Scientist: The target is a DNA repair protein from Mycobacterium, possibly just one domain of it, and the design is a 75-residue minibinder.

Target: MGALRAVADGQRPRDLLLDAYLLRAMGIAGWAPALTECARCATPGPHRAFHIATGGSVCAHCRPAGSTTPPLGVVDLMSALYDGDWEAAEAAPQSARSHVSGLVAAHLQWHLERQLKTLPLVERFYQADRSVAERRAALIGQDIAGG

Starting design: HTMMELFQMLIPEVMDSEEEQEVLLEAIDVFISIYERFAKKTGSKEAKAVLLKQASDLKEVKAELERKIAEKAAQ

Predicted structure:
């Protein structure tokens, strides 16, 4: 009957669940990290190098400058979370859990920031092709159209 | 696909677990915070409006999940 005191450790399952949902959202968006194959050449893993901008784990042959070498078990834990293998995920050591949270956040932030930065460049290109008068007229027309 | 649509698809999946509901709420908040931070940093009025719209849409998804949680608790 230690259930009430065991609830104090519920934050650890919550952190794993958060990382799992973030990984799944990235998968739906099309930029989940490569965890079981090289992000560059698709050679099956496991691989020891990780490079966020390339897309995840990378083999020794493809490894770019700036790659990291996550501790053993970190990439395996990310893969377990993405696949919903909670038995494997809950068995992971505390050190791997903390590292996964950092790596998931960094991967998400980098890819989301990259995606968002391309929007202003496209808009800037189109505005550079138009005169100030044409741009002003288009904005006024959009207000009238109710958009 | 918008981030709003991605999180809306997850709502039915979490309705049987209070822990998953709380974590999904936290995940939505992460993206709201990211979109609002980028809206503050961008110099483009049109990009800022898009980013704030994304944050606003996610707040509506969060509110929808909160309503479903409250409705289930009342049963």
């Amino acid at each position: 009957m230690g259930a009430l005191r065991a609830v104090a450790d519920g934050q650890r399952p919550r952190d794993l669940l958060l990382d799992a949902y973030l990984l799944r959202a990235m998968g739906i968006a099309g930029w989940a990290p490569a965890l079981t194959e090289c992000a560059r050449c698709a050679t099956p893993g496991p691989h020891r190098a990780f490079h966020i901008a390339t897309g995840g784990s990378v083999c020794a042959h493809c490894r770019p400058a700036g790659s990291t070498t996550p501790p053993l078990g970190v990439v395996d834990l990310m893969s377990a979370l993405y696949d919903g293998d909670w038995e494997a995920a809950e068995a992971a050591p505390q050190s791997a859990r903390s590292h996964v949270s950092g790596l998931v956040a960094a991967h998400l932030q980098w890819h989301l920031e990259r995606q968002l930065k391309t929007l202003p460049l496209v808009e800037r290109f189109y505005q550079a092709d138009r005169s100030v008068a044409e741009r002003r007229a288009a904005l006024i027309g959009q207000d009238i159209a109710g958009g | 696909h918008t981030m709003m649509e991605l999180f809306q698809m997850l709502i039915p999946e979490v309705m049987d677990s209070e822990e998953e509901q709380e974590v999904l709420l936290e995940a939505i908040d992460v993206f709201i915070s990211i979109y609002e931070r980028f809206a503050k940093k961008t110099g483009s009025k049109e990009a800022k409006a898009v980013l704030l719209k994304q944050a606003s849409d996610l707040k509506e998804v969060k509110a929808e999940l909160e309503r479903k949680i409250a409705e289930k608790a009342a049963q």

How does the binder sit?

Colleague: All the structures and binding effects here are computed predictions, not measurements. The binder has three helices. The first lies against target Tyr21, Arg24 and Ile28. The second runs from target Arg14, Leu17 and Leu18 to a patch around Leu108, Leu112 and Leu116, and the third meets target Leu116 and Leu119.

Scientist: Take that design as the running best. How does the binder change p.Glu20Leu affect affinity?

Colleague: It probably leaves predicted affinity unchanged, so it is not kept. Binder Glu20, in helix 2, rests against target Leu17 and Tyr21 and hydrogen-bonds to the tyrosine. Leucine touches only Tyr21, bonding to it through the backbone. As the binder shifts, its Leu24 reaches that tyrosine, but its Glu13 and Val23 part from target Arg24 and Arg14, respectively. The gains and losses may cancel.

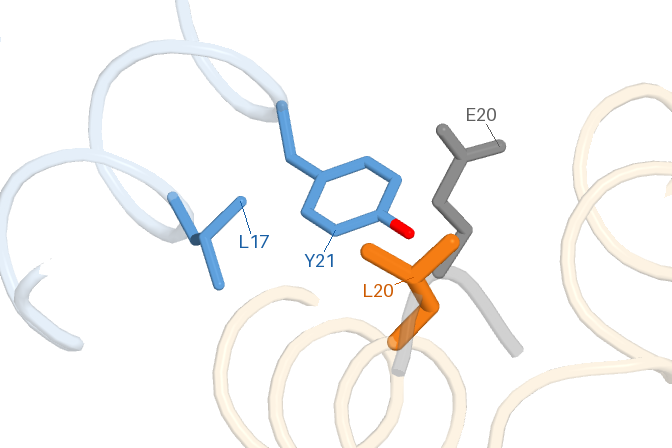
The change p.Glu20Leu, with the old side chain gray, the new one orange, and target Leu17 and Tyr21 blue. These views use one predicted model apiece and draw its polar contacts as dashes; some don't hold up in repeat predictions, and the text doesn't count them.

Scientist: Should p.Glu20Val be considered a gain-of-binding variant?

Colleague: No, it is predicted to lose binding, and Glu20 stays. The variant cannot be placed reliably, so the fate of the contacts with target Leu17 and Tyr21 is unknown. Since leucine is tolerated, the trouble may be that valine branches next to the backbone, which suits a helix poorly.

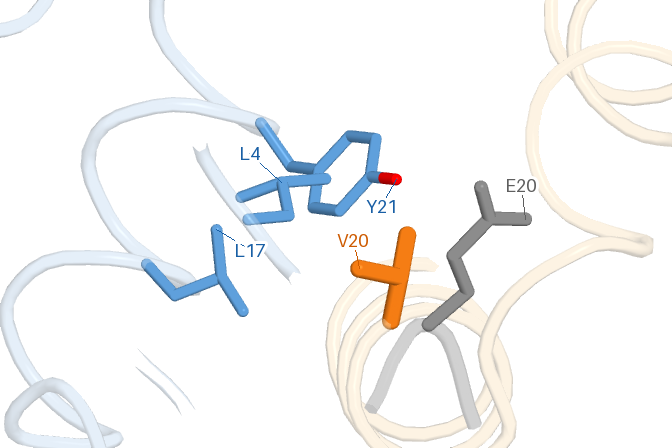
The change p.Glu20Val with target Leu4, Leu17 and Tyr21.

Scientist: Tell me whether p.Val23Phe affects how the binder binds the target.

Colleague: It seems to: predicted binding weakens, so valine stays. Binder Val23, in helix 2, nestles among target Arg14, Leu17, Leu18 and Tyr21. With phenylalanine there is no dependable model of the complex, but a large ring plausibly overfills such an enclosed spot.

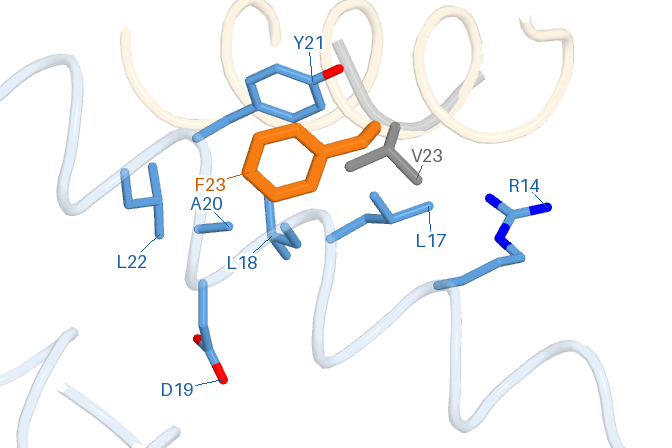
The p.Val23Phe variant laid onto the earlier pose, with target residues including Arg14, Leu17, Leu18 and Tyr21.

Scientist: How does p.Ile34Ser change affinity for the target?

Colleague: It is predicted to raise it greatly, and this becomes the running best. Binder Ile34, in helix 2, presses on target Leu112, whereas serine only grazes Leu108 and Leu112. The binder resettles, bringing its Val30 onto target Leu22 and its Phe31 onto target Ala25. Serine offers little contact itself, so the benefit may come from removing bulk and letting neighboring hydrophobic residues close in.

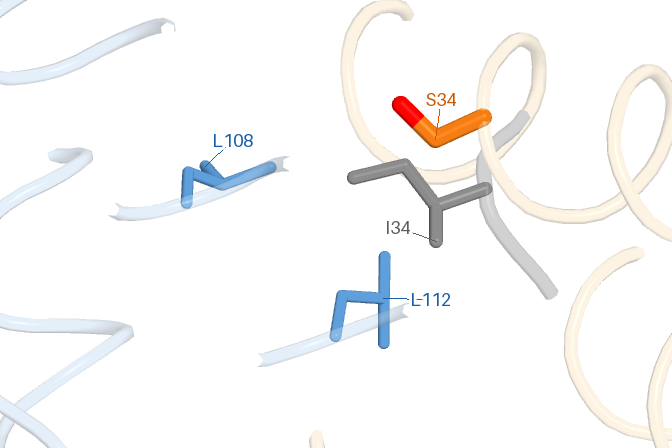
The change p.Ile34Ser with target Leu108 and Leu112.

Scientist: Should p.Glu26Met count as a gain-of-binding variant?

Colleague: No, the computed loss is large, and it is dropped. Binder Glu26, in helix 2, forms a salt bridge with target Arg14 and leans on Leu18. Methionine merely brushes that leucine, the binder moves, and its Phe38 leaves target Glu113. The position may prefer a polar side chain, though this trial cannot show that the salt bridge itself matters.

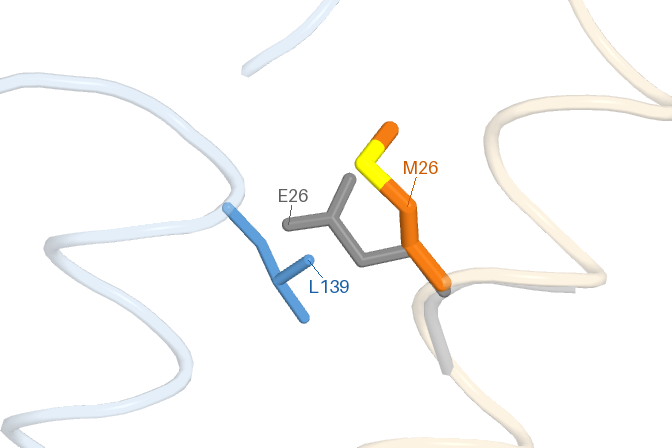
The change p.Glu26Met, with the old binder laid onto the new pose and target Leu139 drawn.

Scientist: Tell me whether p.Glu19His affects binding.

Colleague: It seems to: modelled binding improves, and His19 joins Ser34 in the running best. Early in helix 2, glutamate touches target Leu17. Histidine instead lies against target Arg14 and hydrogen-bonds to the backbone of Arg12, in a target loop. A flat ring may suit the arginine's surface. Binder Phe7, Glu20 and Ala47 also pick up target Ala25, Leu17 and Leu119, respectively, while binder Tyr35 loses target Leu116.

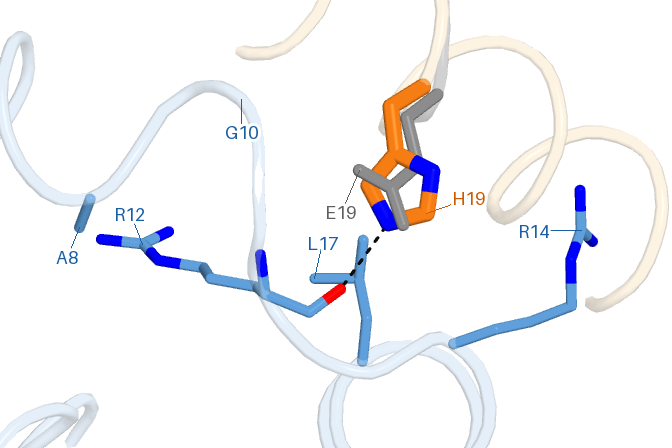
The change p.Glu19His with target residues including Arg12, Arg14 and Leu17.

Scientist: What does p.Tyr35Arg do to affinity?

Colleague: It is expected to lower it sharply, so tyrosine stays. Binder Tyr35, in helix 2, covers target Leu112, and arginine trades that for a hydrogen bond to target Gln115. Binder Glu20, Glu26 and Val30 also lose their respective contacts with target Leu17, Leu18 and Leu22. A polar bond seems a poor substitute for a ring on this hydrophobic patch.

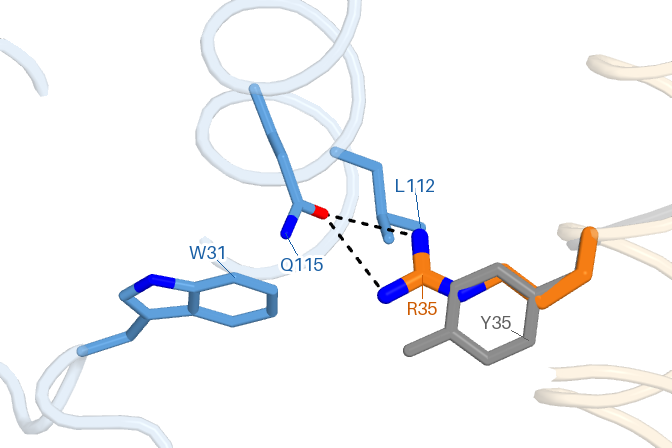
The change p.Tyr35Arg, with the old binder laid onto the new pose and target Trp31, Leu112 and Gln115 drawn.

Scientist: Is p.His19Gln a gain-of-binding variant?

Colleague: No, predicted binding falls steeply, and histidine is retained. Glutamine preserves the hydrogen bond to the backbone of target Arg12, but rests on target Leu17 instead of Arg14, much as glutamate does. That suggests the bond alone is insufficient and that histidine's fit against Arg14 matters.

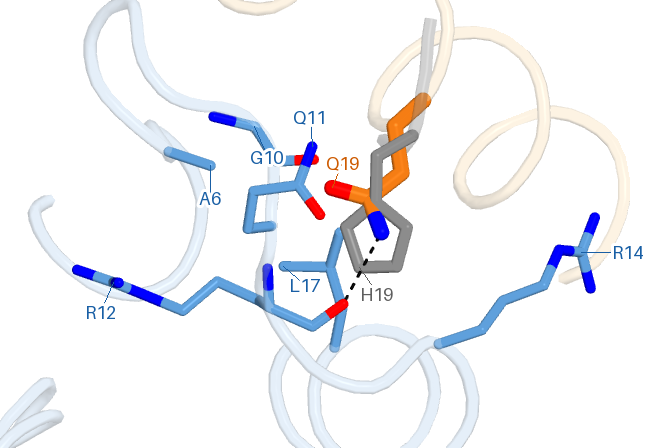
The change p.His19Gln with target residues including Gln11, Arg12, Arg14 and Leu17.

Scientist: Tell me whether p.Glu13Leu affects binding.

Colleague: It seems to: computed binding weakens, so it is not carried forward. In the running best, Glu13 of helix 1 only skims target Arg24, and leucine finds no lasting partner. So faint a contact explains little, although an acid may attract the arginine even at a distance.

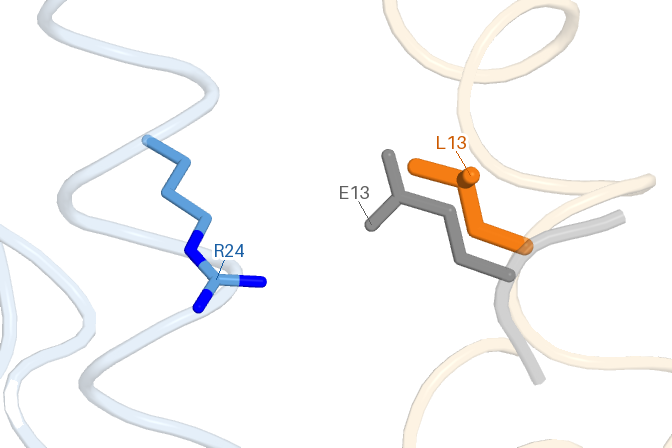
The change p.Glu13Leu with target Arg24.

Scientist: How does p.Phe31Arg change affinity?

Colleague: It is predicted to lower it greatly, and phenylalanine stays. Binder Phe31, midway along helix 2, sits among target Leu22, Ala25 and Leu108. The arginine variant's position on the target is too uncertain to read contacts from. Burying a charge among those nonpolar side chains would probably be costly.

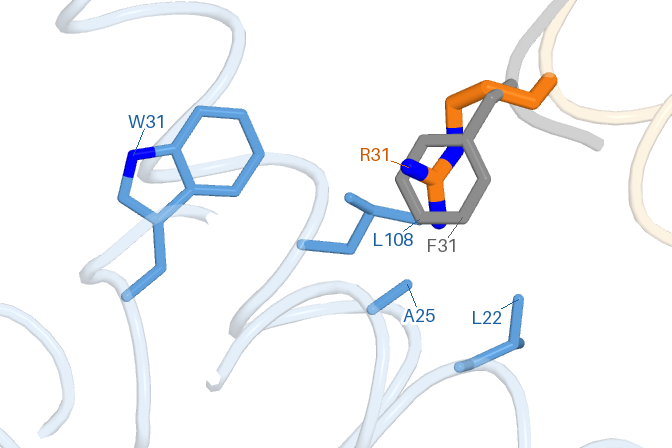
The p.Phe31Arg variant laid onto the earlier pose, with target Leu22, Ala25, Trp31 and Leu108.

Scientist: Should p.Leu6Ala be considered a gain-of-binding variant?

Colleague: Yes, it is predicted to gain binding, and Ala6 joins His19 and Ser34 in the running best. Binder Leu6, in helix 1, touches target Arg24, Ala25 and Ile28, and alanine keeps the latter two. Binder Met3, Met9 and Leu10 now reach target Ala29, Ile28 and Arg24, respectively, though binder Phe31 leaves target Ala25. A smaller side chain may let the helix lie more snugly.

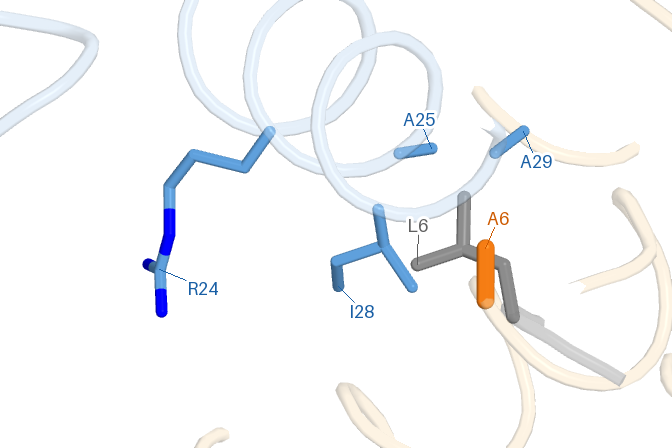
The change p.Leu6Ala with target Arg24, Ala25, Ile28 and Ala29.

Scientist: Tell me whether p.Phe31Leu affects binding.

Colleague: It doesn't appear to in the predictions, so the running best stands. Binder Phe31 now contacts target Leu22, Met26, Trp31 and Leu108, while leucine reaches only Leu108. Set beside the arginine result, this suggests that hydrophobic character matters more here than the ring's reach.

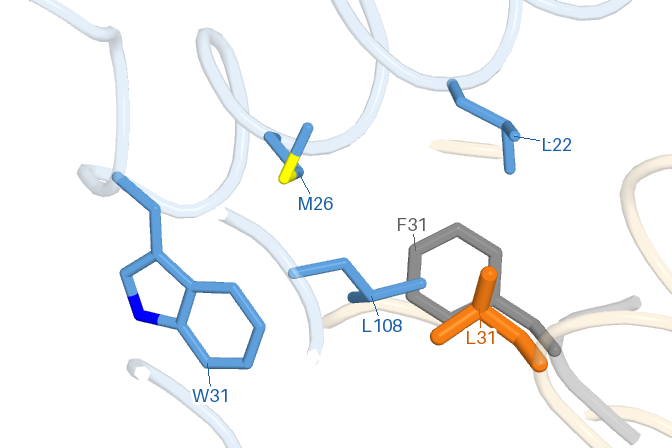
The change p.Phe31Leu with target Leu22, Met26, Trp31 and Leu108.

Scientist: How does p.Val50Leu change affinity?

Colleague: It probably leaves modelled affinity where it is, and valine stays. Binder Val50, in helix 3, meets target Leu119, and so does leucine. The longer side chain finds no additional partner.

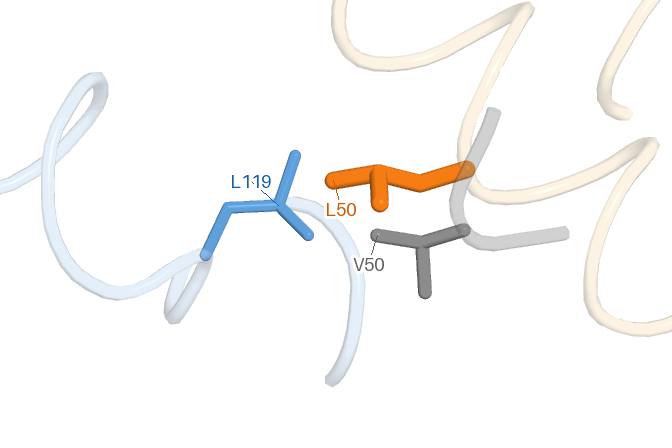
The change p.Val50Leu with target Leu119.

Scientist: Should p.Val50Ile count as a gain-of-binding variant?

Colleague: No, the predicted effect is neutral, and it is not kept. Isoleucine rests on target Leu119 just as valine does. This contact seems indifferent to the exact shape of a branched hydrophobic side chain.

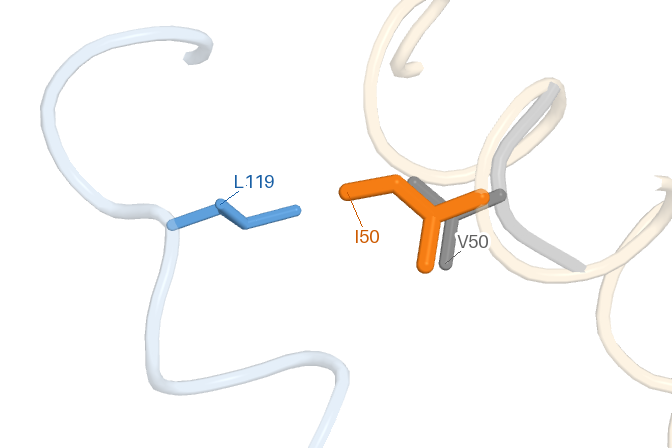
The change p.Val50Ile with target Leu119.

Scientist: Tell me whether p.His19Trp affects binding.

Colleague: It doesn't appear to: computed binding is similar, and histidine stays. Binder His19 now touches target Gln11 and Arg14 and bonds to the Arg12 backbone. Tryptophan keeps the bond and the Arg14 contact but gives up Gln11, while binder Leu10 slips off target Arg24. A larger ring can apparently do the same job.

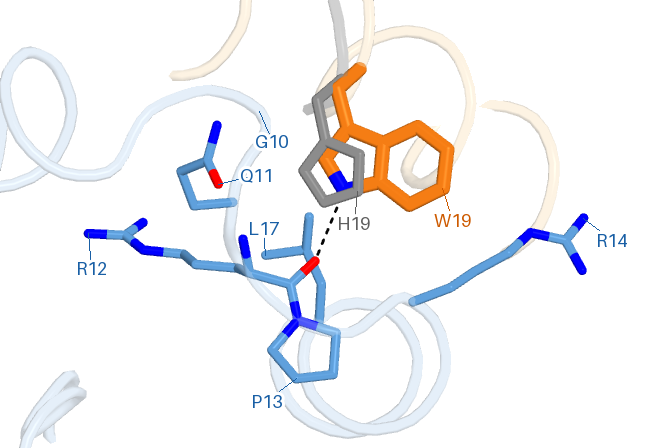
The change p.His19Trp with target residues including Gln11, Arg12 and Arg14.

Scientist: What does p.His19Tyr do to affinity?

Colleague: It is expected to leave it about the same, so the running best holds. Tyrosine loses target Gln11 but touches Gly10, Arg14 and Leu17, and bonds to the backbones of both Arg12 and Arg14. Meanwhile binder Leu10 loses target Arg24, and binder Glu20 loses target Leu17. All three rings lie against Arg14, unlike glutamate and glutamine, which may be why they fare alike.

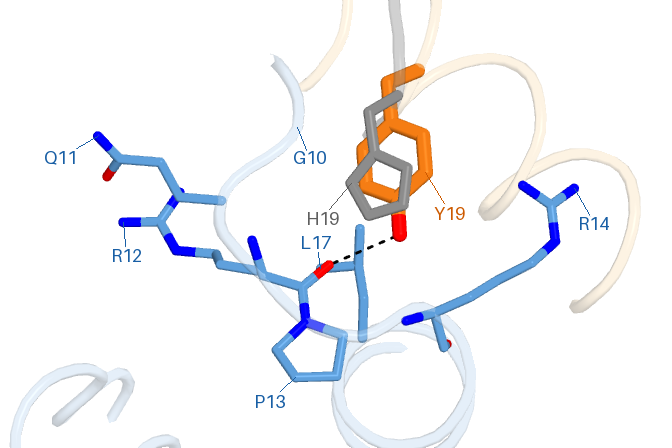
The change p.His19Tyr with target residues including Gly10, Arg12, Arg14 and Leu17.

Scientist: Is p.Val23Ala a gain-of-binding variant?

Colleague: No, it is predicted to be neutral, and valine is retained. Alanine still meets target Leu17 and Tyr21 but falls short of Arg14 and Leu18. Binder Glu22 gains a salt bridge to target Arg14, perhaps compensating. Given the phenylalanine result, this site seems to accept shrinking more readily than enlarging.

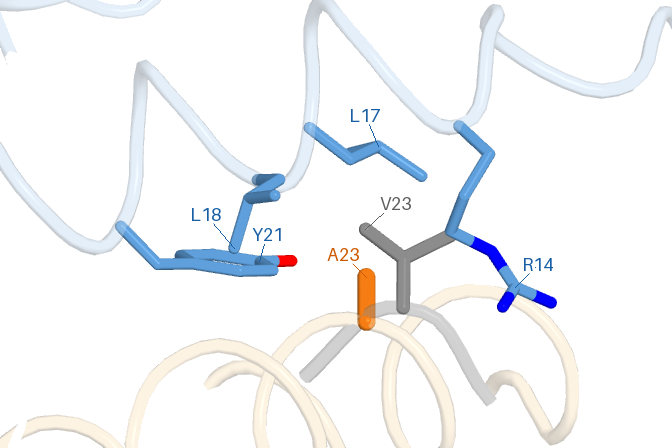
The change p.Val23Ala with target Arg14, Leu17, Leu18 and Tyr21.

Scientist: Tell me whether p.Leu10Asp affects binding.

Colleague: It seems to: modelled binding weakens severely, and leucine stays. Binder Leu10, in helix 1, spans target Arg24, Ala25 and Ile28. Aspartate holds no stable contact, even with the arginine. The binder shifts, separating its His1, Glu13 and Val14 from target Ile28, Arg24 and Tyr21, respectively, although its Phe31 regains target Ala25. A short, charged side chain probably cannot cover this largely nonpolar surface.

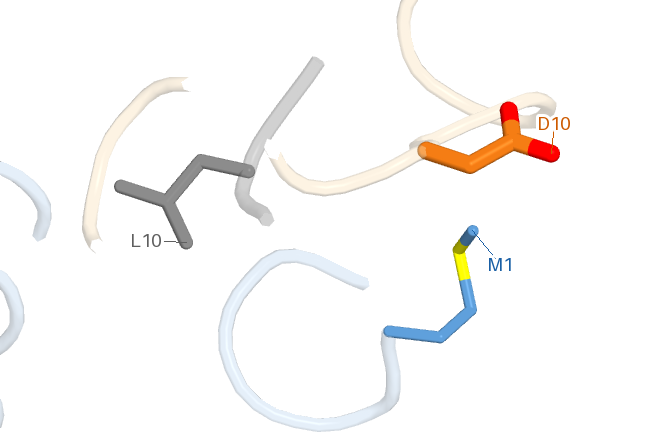
The change p.Leu10Asp, with the old binder laid onto the new pose and target Met1 drawn.

Scientist: How does p.Glu26Arg change affinity?

Colleague: It probably leaves predicted affinity unchanged, so glutamate stays. The salt bridge to target Arg14 gives way to two positive charges close together, and the contacts do not explain why that is tolerated. The bridge looks dispensable. Since methionine fares much worse, polarity may matter more than the sign of the charge.

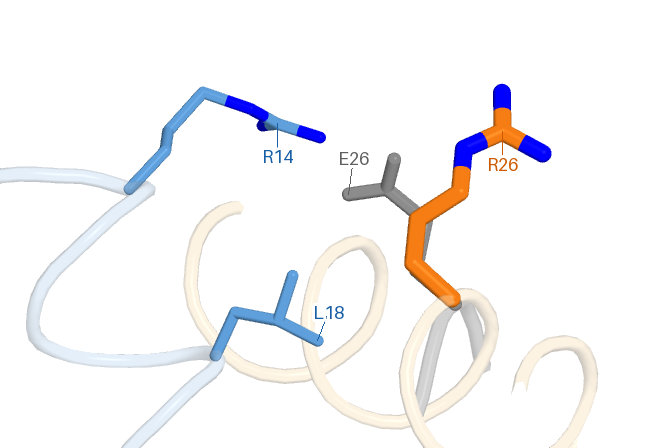
The change p.Glu26Arg with target Arg14 and Leu18.

Scientist: Which design is best overall?

Colleague: The one carrying p.Leu6Ala+p.Glu19His+p.Ile34Ser, which is predicted to bind far better than the starting design, with a confidently modelled interface.

Its sequence: HTMMEAFQMLIPEVMDSEHEQEVLLEAIDVFISSYERFAKKTGSKEAKAVLLKQASDLKEVKAELERKIAEKAAQ

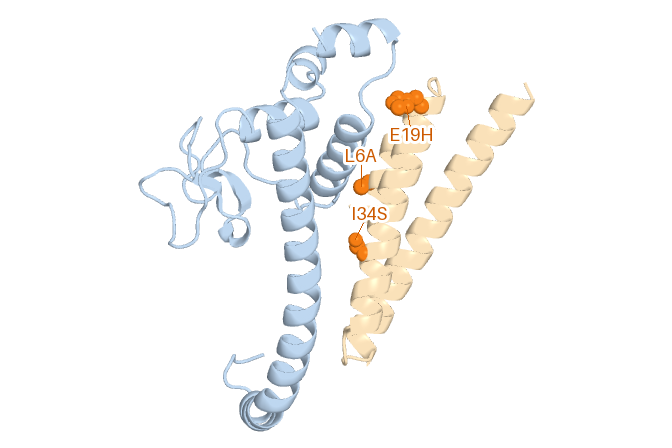
The whole final complex, with the target pale blue, the binder pale orange and the side chains from p.Leu6Ala+p.Glu19His+p.Ile34Ser as orange spheres.

Scientist: So what does this target want from a binder?

Colleague: The predictions favor a close-fitting hydrophobic face. It rests on binder Leu10 against target Arg24, Ala25 and Ile28, on phenylalanine or leucine at binder position 31 against target Leu108, and on binder Tyr35 against target Leu112. Beside these anchors they favor small residues, alanine at 6 and serine at 34, apparently so that the neighbors can settle in.

At binder position 19 they favor histidine, tryptophan or tyrosine, a ring that lies on target Arg14 with a hydrogen bond to the Arg12 backbone. Elsewhere on the binder, position 23 does well with valine or alanine, 26 with glutamate or arginine, and 50 with valine, leucine or isoleucine.

They disfavor aspartate at binder position 10 and arginine at 31 or 35, each of which puts a charge in place of an anchor. They also weigh against leucine at 13, glutamate or glutamine at 19, valine at 20, a bulky ring at 23 and methionine at 26.